The site on this bacterial transcriptional regulator posed a mixed chemical problem: a binder had to cover exposed aromatic and aliphatic side chains while accommodating the acidic and basic residues beside them. Every structure and binding outcome described here came from computational prediction, not experiment.

Target sequence: MSEPFKQIAELDRLVHDSSRLAILTALAACTSADFLYLASLTGLSKGNLSSHLSKLEAGGLITIEKRFLGKKPNTLVSLTPEGRTAIDKHWGELERLRQDSASWRQ

Starting minibinder, 66 residues: DEYLTRRELIAAIAREALRHLKDPEAAYRAARRVVFGGFGGSGIDEATLDRWFNREFPRALRERQQ

Predicted structure:
Amino acid sequence: MSEPFKQIAELDRLVHDSSRLAILTALAACTSADFLYLASLTGLSKGNLSSHLSKLEAGGLITIEKRFLGKKPNTLVSLTPEGRTAIDKHWGELERLRQDSASWRQ
Amino acid sequence: DEYLTRRELIAAIAREALRHLKDPEAAYRAARRVVFGGFGGSGIDEATLDRWFNREFPRALRERQQ
């Protein structure tokens, strides 16, 4: 069916980016993390990180919460269940393509 | 103080790849691509990333084999 192929392609683009996959993996390992920590961890500029997080949030893969730690502003980033599923689908599709080999290994 | 170190994130990426990819060489290549693409602008030199990755990936592989 053509619609499932379009949906798979859109999801694949979101998690195919190495920076976005690294961000999602960090969130899976930590449950959540704040923005400045993610910037330090990944080494991404704040602008590039913000752009990646926007795309991931628009795709429903993360949530972003503005909060305060005491009186200091803090931006909390958390993985959604859909984000966990997207990680698993990404790696699962790679294994499926590896097993099917003809289109992947050429 | 920190949730994860960069080395611990490298280990987590290796574990994700190994959880899904049966062939260790395929998992190595795929995990390495994510690490080097994800940390490429980080200020960590490539030799250091290579050293950390080649320490953490075999460790993760041994964990899977248990």
């Amino acid at each position: 069916m053509s619609e499932p192929f379009k949906q798979i392609a859109e999801l694949d683009r979101l998690v195919h980016d190495s920076s976005r996959l690294a961000i999602l993996t960090a969130l899976a390992a930590c449950t959540s993390a704040d923005f400045l920590y993610l910037a330090s961890l990944t080494g991404l500029s704040k602008g590039n990180l913000s752009s990646h997080l926007s795309k991931l949030e628009a795709g429903g893969l993360i949530t972003i919460e503005k909060r305060f730690l005491g009186k200091k502003p803090n931006t909390l980033v958390s993985l959604t269940p859909e984000g966990r599923t997207a990680i698993d689908k990404h790696w699962g599709e790679l294994e499926r393509l590896r097993q099917d080999s003809a289109s992947w290994r050429q | 103080d920190e949730y994860l170190t960069r080395r611990e994130l490298i280990a987590a990426i290796a574990r994700e790849a190994l959880r899904h990819l049966k062939d260790p060489e395929a998992a190595y290549r795929a995990a390495r691509r994510v690490v080097f693409g994800g940390f490429g602008g980080s200020g960590i030199d490539e030799a250091t990333l290579d050293r950390w990755f080649n320490r953490e990936f075999p460790r993760a592989l041994r964990e899977r084999q248990q």

In the starting model, the binder's N-terminal loop lay against target A33 and Y37. Its first helix ran past target L41 and T25 to W91, where the following loop and second helix also made contact. Each candidate was made from the best design so far and compared with it.

## Candidate 1: L21D

L21D ranked far lower and was dropped. In the loop after the binder's first helix, leucine had rested against target W91, L94 and E95. Aspartate exchanged those contacts for a salt bridge to target R98, apparently poor compensation for the lost nonpolar cover.

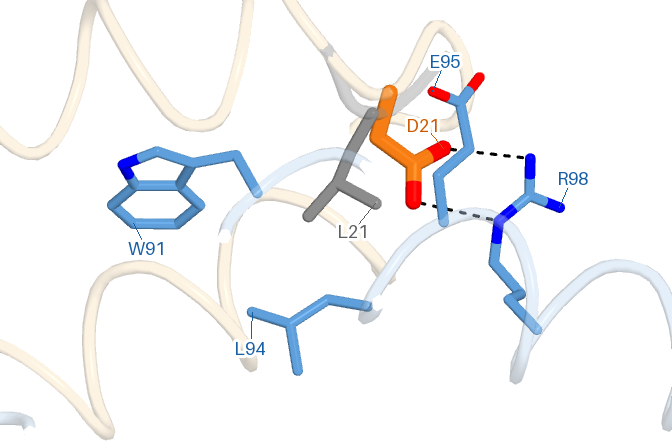
L21D near target W91, L94, E95 and R98, with the old side chain gray, the new one orange and target residues blue. The close-ups each come from a single predicted structure, whose polar contacts are dashed; only those that persist from model to model count as bonds in the text.

## Candidate 2: E2N and H20F

E2N with H20F outperformed the start in silico, and both were carried forward. Binder position 2, previously without a steady contact, now grazed target C30. At position 20 in the first helix, phenylalanine kept histidine's contacts with target D88 and W91. A less polar ring may have suited the tryptophan, but neither mutation was tested alone.

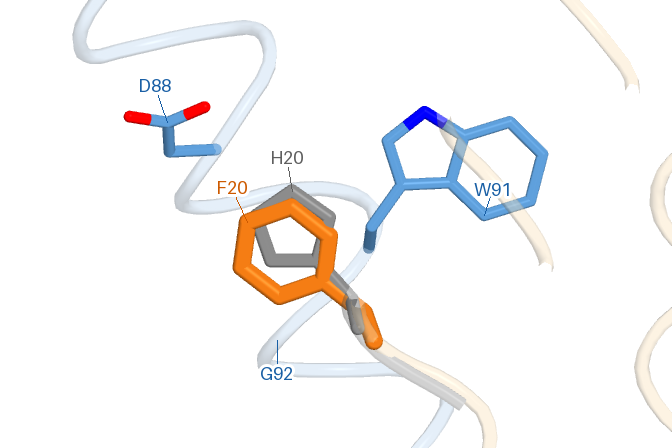
H20F beside target D88, W91 and G92.

## Candidate 3: E16P and A17L

Combining E16P and A17L gave a far lower ranking, with no reliable placement of the binder. Both original residues had touched target W91 from the first helix, and E16 had formed a salt bridge with target R84. Proline could have disrupted the helix, or leucine crowded the tryptophan.

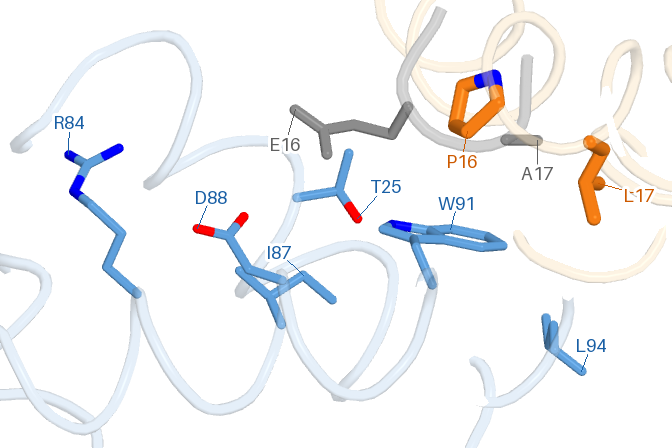
E16P and A17L with target R84, D88, W91 and nearby residues.

## Candidate 4: G38A

G38A ranked higher and joined the best design so far. In the binder's second helix, glycine had made a backbone hydrogen bond to target S19. Alanine instead lay against target S18, as binder V34 now also did, while binder A30 lost its packing with target W91 and binder R33 its hydrogen bond to S18. The methyl group plausibly improved the local fit and steadied the helix.

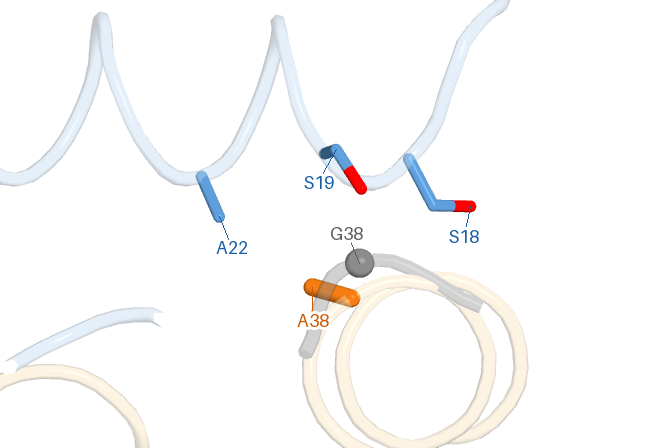
G38A next to target S18, S19 and A22.

## Candidate 5: E16K and A38T

E16K plus A38T ranked about level with the best design so far, and neither was kept. Lysine replaced the salt bridge to target R84 with one to target D88, and touched I87 as well as W91. Threonine hydrogen-bonded to the backbone of target S18 and met S19 and A22. These new interactions brought no net advantage, though opposing effects could have cancelled.

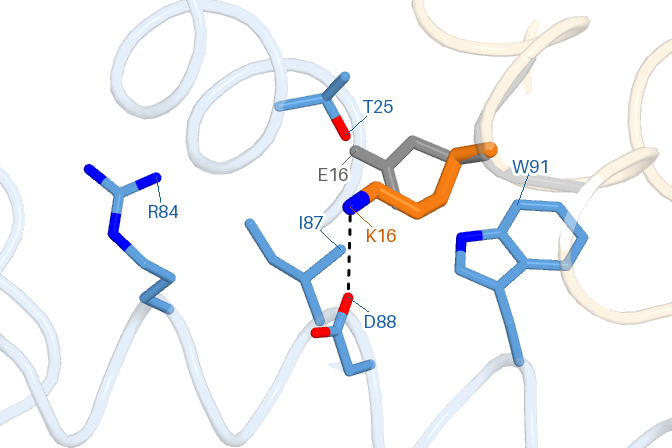
E16K among target T25, R84, I87, D88 and W91.

## Candidate 6: L21R and S42D

With L21R and S42D, the design underperformed by a wide margin in silico. Arginine still reached target W91 and L94 but lost leucine's contact with E95. In the loop after the binder's second helix, S42 had skimmed target T42 and G43, and aspartate settled against G43. Charge at position 21 was again a plausible liability, although S42D may have contributed.

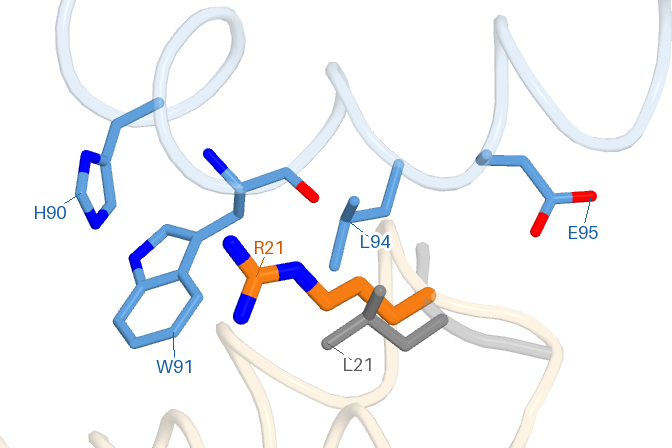
L21R facing target H90, W91, L94 and E95.

## Candidate 7: R6E and R33Y

The R6E and R33Y pair ranked far lower, and its binding arrangement was uncertain. From the first helix, binder R6 had hydrogen-bonded to the backbone of target S40 and L41 and leaned on L41. A glutamate side chain cannot donate such bonds. Binder R33, in the second helix, had only brushed target S18, but the effect of tyrosine could not be separated.

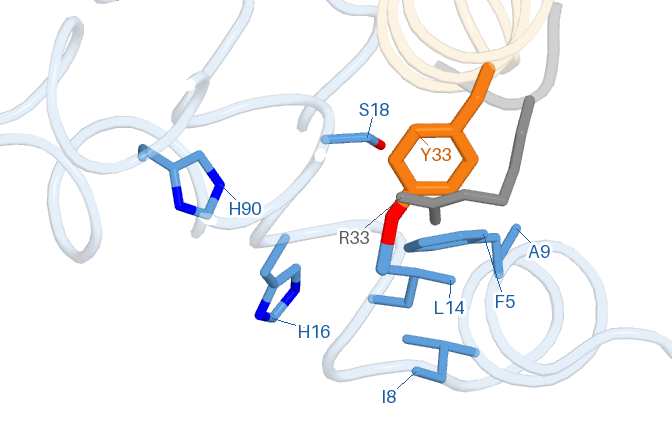
R33Y with target L14, H16, S18 and other surrounding residues.

## Candidate 8: L4D and E16K

L4D together with E16K underperformed heavily in silico, yielding no dependable model of the complex. In the N-terminal loop, binder L4 had touched target A29 and made a backbone hydrogen bond to Y37. E16K had been tolerated alongside A38T, so suspicion fell on putting a charge at this nonpolar contact, though L4D was not isolated.

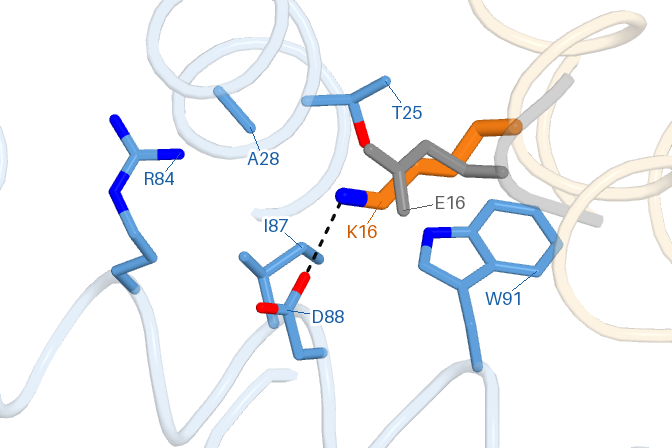
E16K near target R84, I87, D88 and W91.

## Candidate 9: E16V and G37A

A far lower ranking followed E16V and G37A, and the binder could not be positioned with confidence. Valine removed the charge that had paired with target R84, and it favors helices less than glutamate. Binder G37, in the second helix, had lightly touched target S18 and S19, perhaps leaving no room for a methyl group. Either mutation could have been responsible.

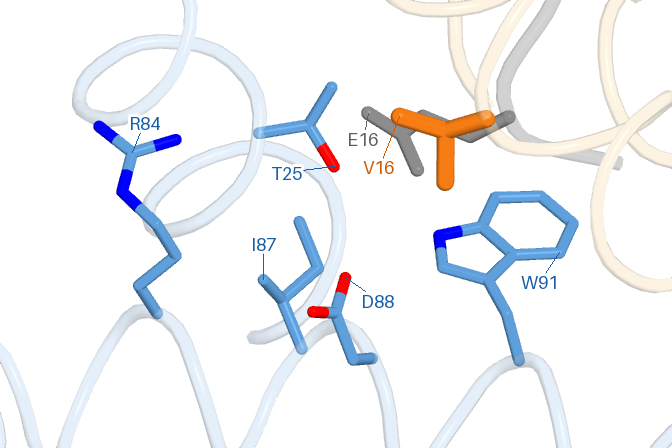
E16V alongside target R84, D88 and W91.

## Candidate 10: R6E and K22R

R6E paired with K22R also ranked far lower, without a trustworthy bound structure. K22R was a conservative change at a binder loop position only loosely touching target E95, R98 and Q99. This second loss involving R6E suggested that arginine's hydrogen bonds to the target backbone mattered, without proving it.

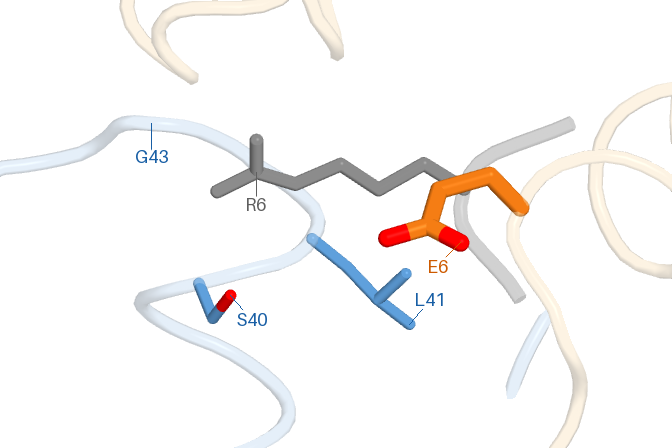
R6E by target S40, L41 and G43.

## Candidate 11: E16D and F20Y

E16D and F20Y left the ranking essentially unchanged and were not adopted. The shorter acid preserved the salt bridge to target R84 and the contact with W91. Tyrosine kept the ring against target D88 and W91, adding a hydrogen bond to D88 and a contact with G92. The cost of taking its hydroxyl out of water may have offset that bond.

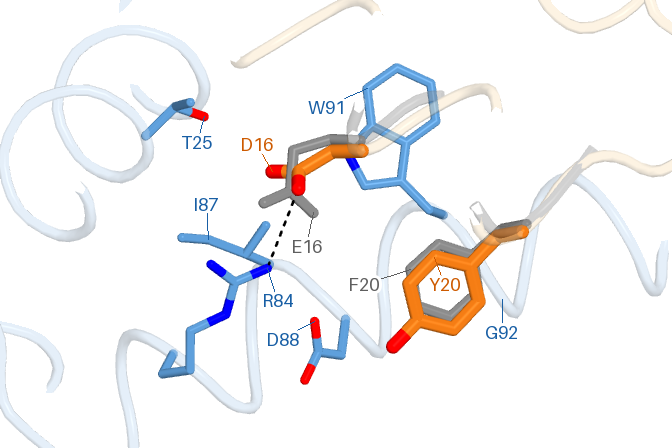
F20Y and E16D with target R84, D88, W91 and G92.

## Candidate 12: A17I

On its own, A17I underperformed sharply in silico. Isoleucine touched target W91 as alanine had, but binder E16 and L21 both lost their contacts with that ring. Binder I13 also left target A22, while binder F39 gained contact with target L41. The branched side chain seemed to wedge its neighbors away from the tryptophan.

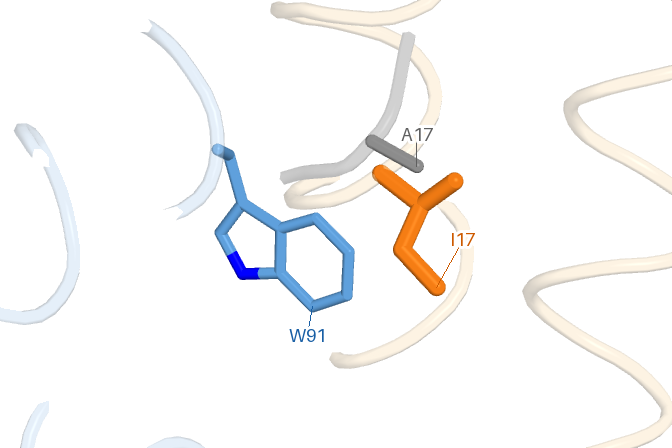
A17I against target W91.

## Candidate 13: L9Y

L9Y ranked far lower, and the prediction gave no clear binding mode. Leucine had extended from the binder's first helix to fit among target T25, A26 and L41. Tyrosine's long, rigid ring and polar tip probably did not suit that compact, largely nonpolar space.

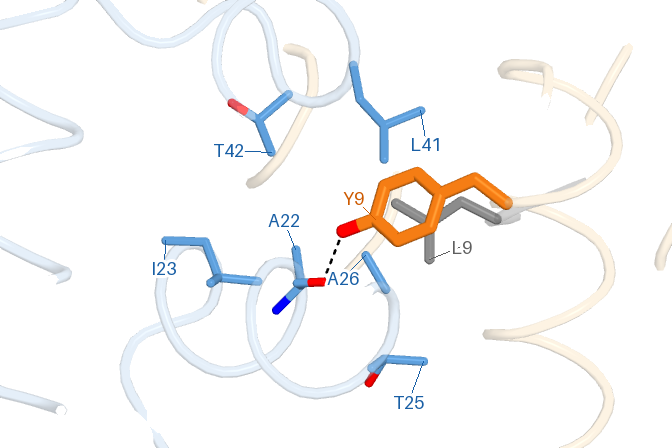
L9Y amid target A22, T25, A26, L41 and T42.

## Candidate 14: F20Y and F39V

Making F20Y and F39V together led to a far lower ranking. Tyrosine made the same contacts as in candidate 11, where it had been tolerated, which pointed toward F39V. Yet binder F39, in the second helix, had only grazed target L41 and T42, and valine still grazed T42. The contacts did not explain so large a drop.

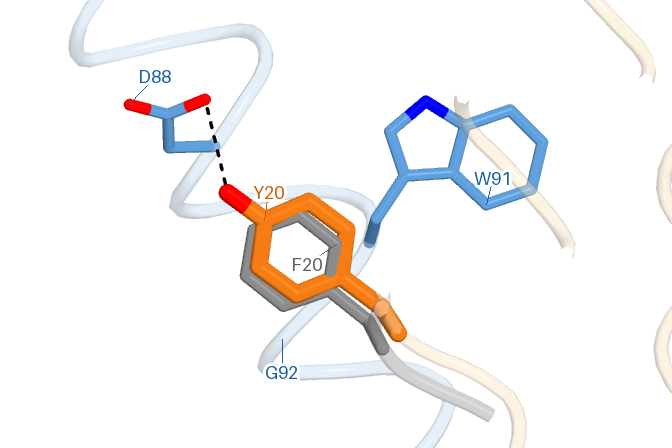
F20Y near target D88, W91 and G92.

## Candidate 15: D1S and G40A

D1S with G40A outperformed the best design so far in silico, and both were retained. Neither original loop residue had held a steady target contact. Afterward, binder S1 just reached target S32, and binder A40 still had no stable partner. Removing a terminal acid or stiffening the loop might have helped, but the contacts offered little explanation.

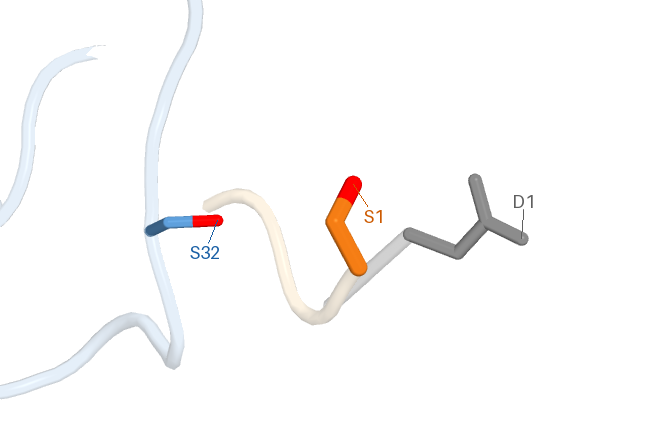
D1S close to target S32.

## Candidate 16: A30S

A30S ranked about the same and was set aside. In the binder's second helix, alanine had made glancing contact with target W91 and L94, whereas serine sat more firmly against W91. Either small side chain appeared acceptable there.

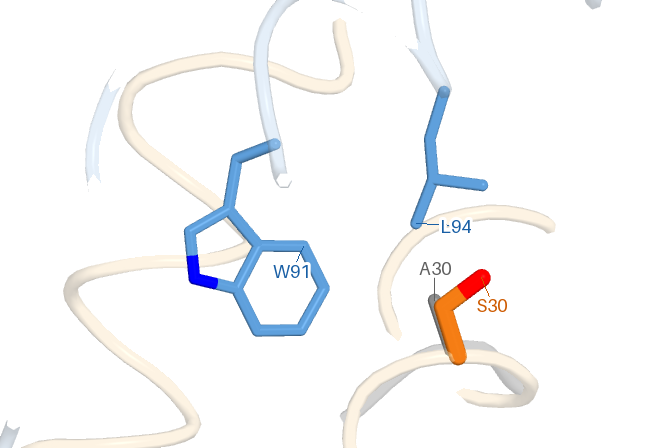
A30S beside target W91 and L94.

## Final design

Candidate 15 was the best overall, carrying D1S, E2N, H20F, G38A and G40A. It ranked far higher than the start, with a confidently predicted interface.

Final sequence: SNYLTRRELIAAIAREALRFLKDPEAAYRAARRVVFGAFAGSGIDEATLDRWFNREFPRALRERQQ

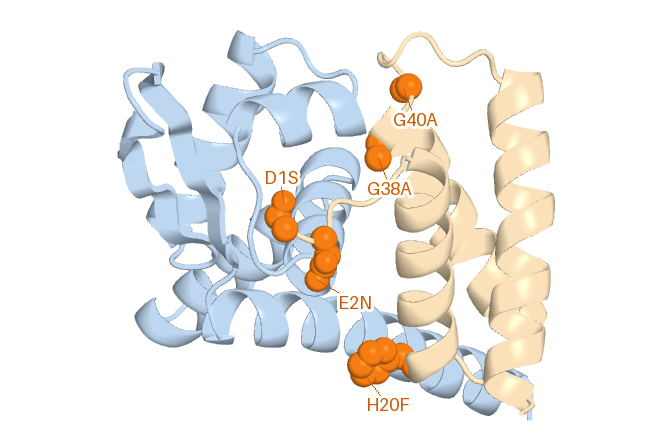
The final complex, with the target pale blue, the binder pale orange and side chains that differ from the start as orange spheres.

## What the target wants

The predictions favored close, largely nonpolar cover of target W91, supplied by a small residue at binder position 17, an aromatic ring at 20, leucine at 21 and valine at 34. Farther along the site, they favored binder L9 among target T25, A26 and L41, with I13 alongside, and alanine over glycine at binder position 38, by target S18.

Binder Y3 and L4 held the region around target Y37, while binder R6 donated hydrogen bonds to the backbone of target S40 and L41. Binder position 16 accepted either charge in some combinations, pairing with target R84 or D88.

The clearest things to avoid were extra bulk at binder positions 9 and 17 and charge at 21. Paired mutations also cautioned against acids at 4 and 6, proline or valine at 16, and shrinking F39. A new salt bridge or hydrogen bond did not by itself ensure better predicted binding.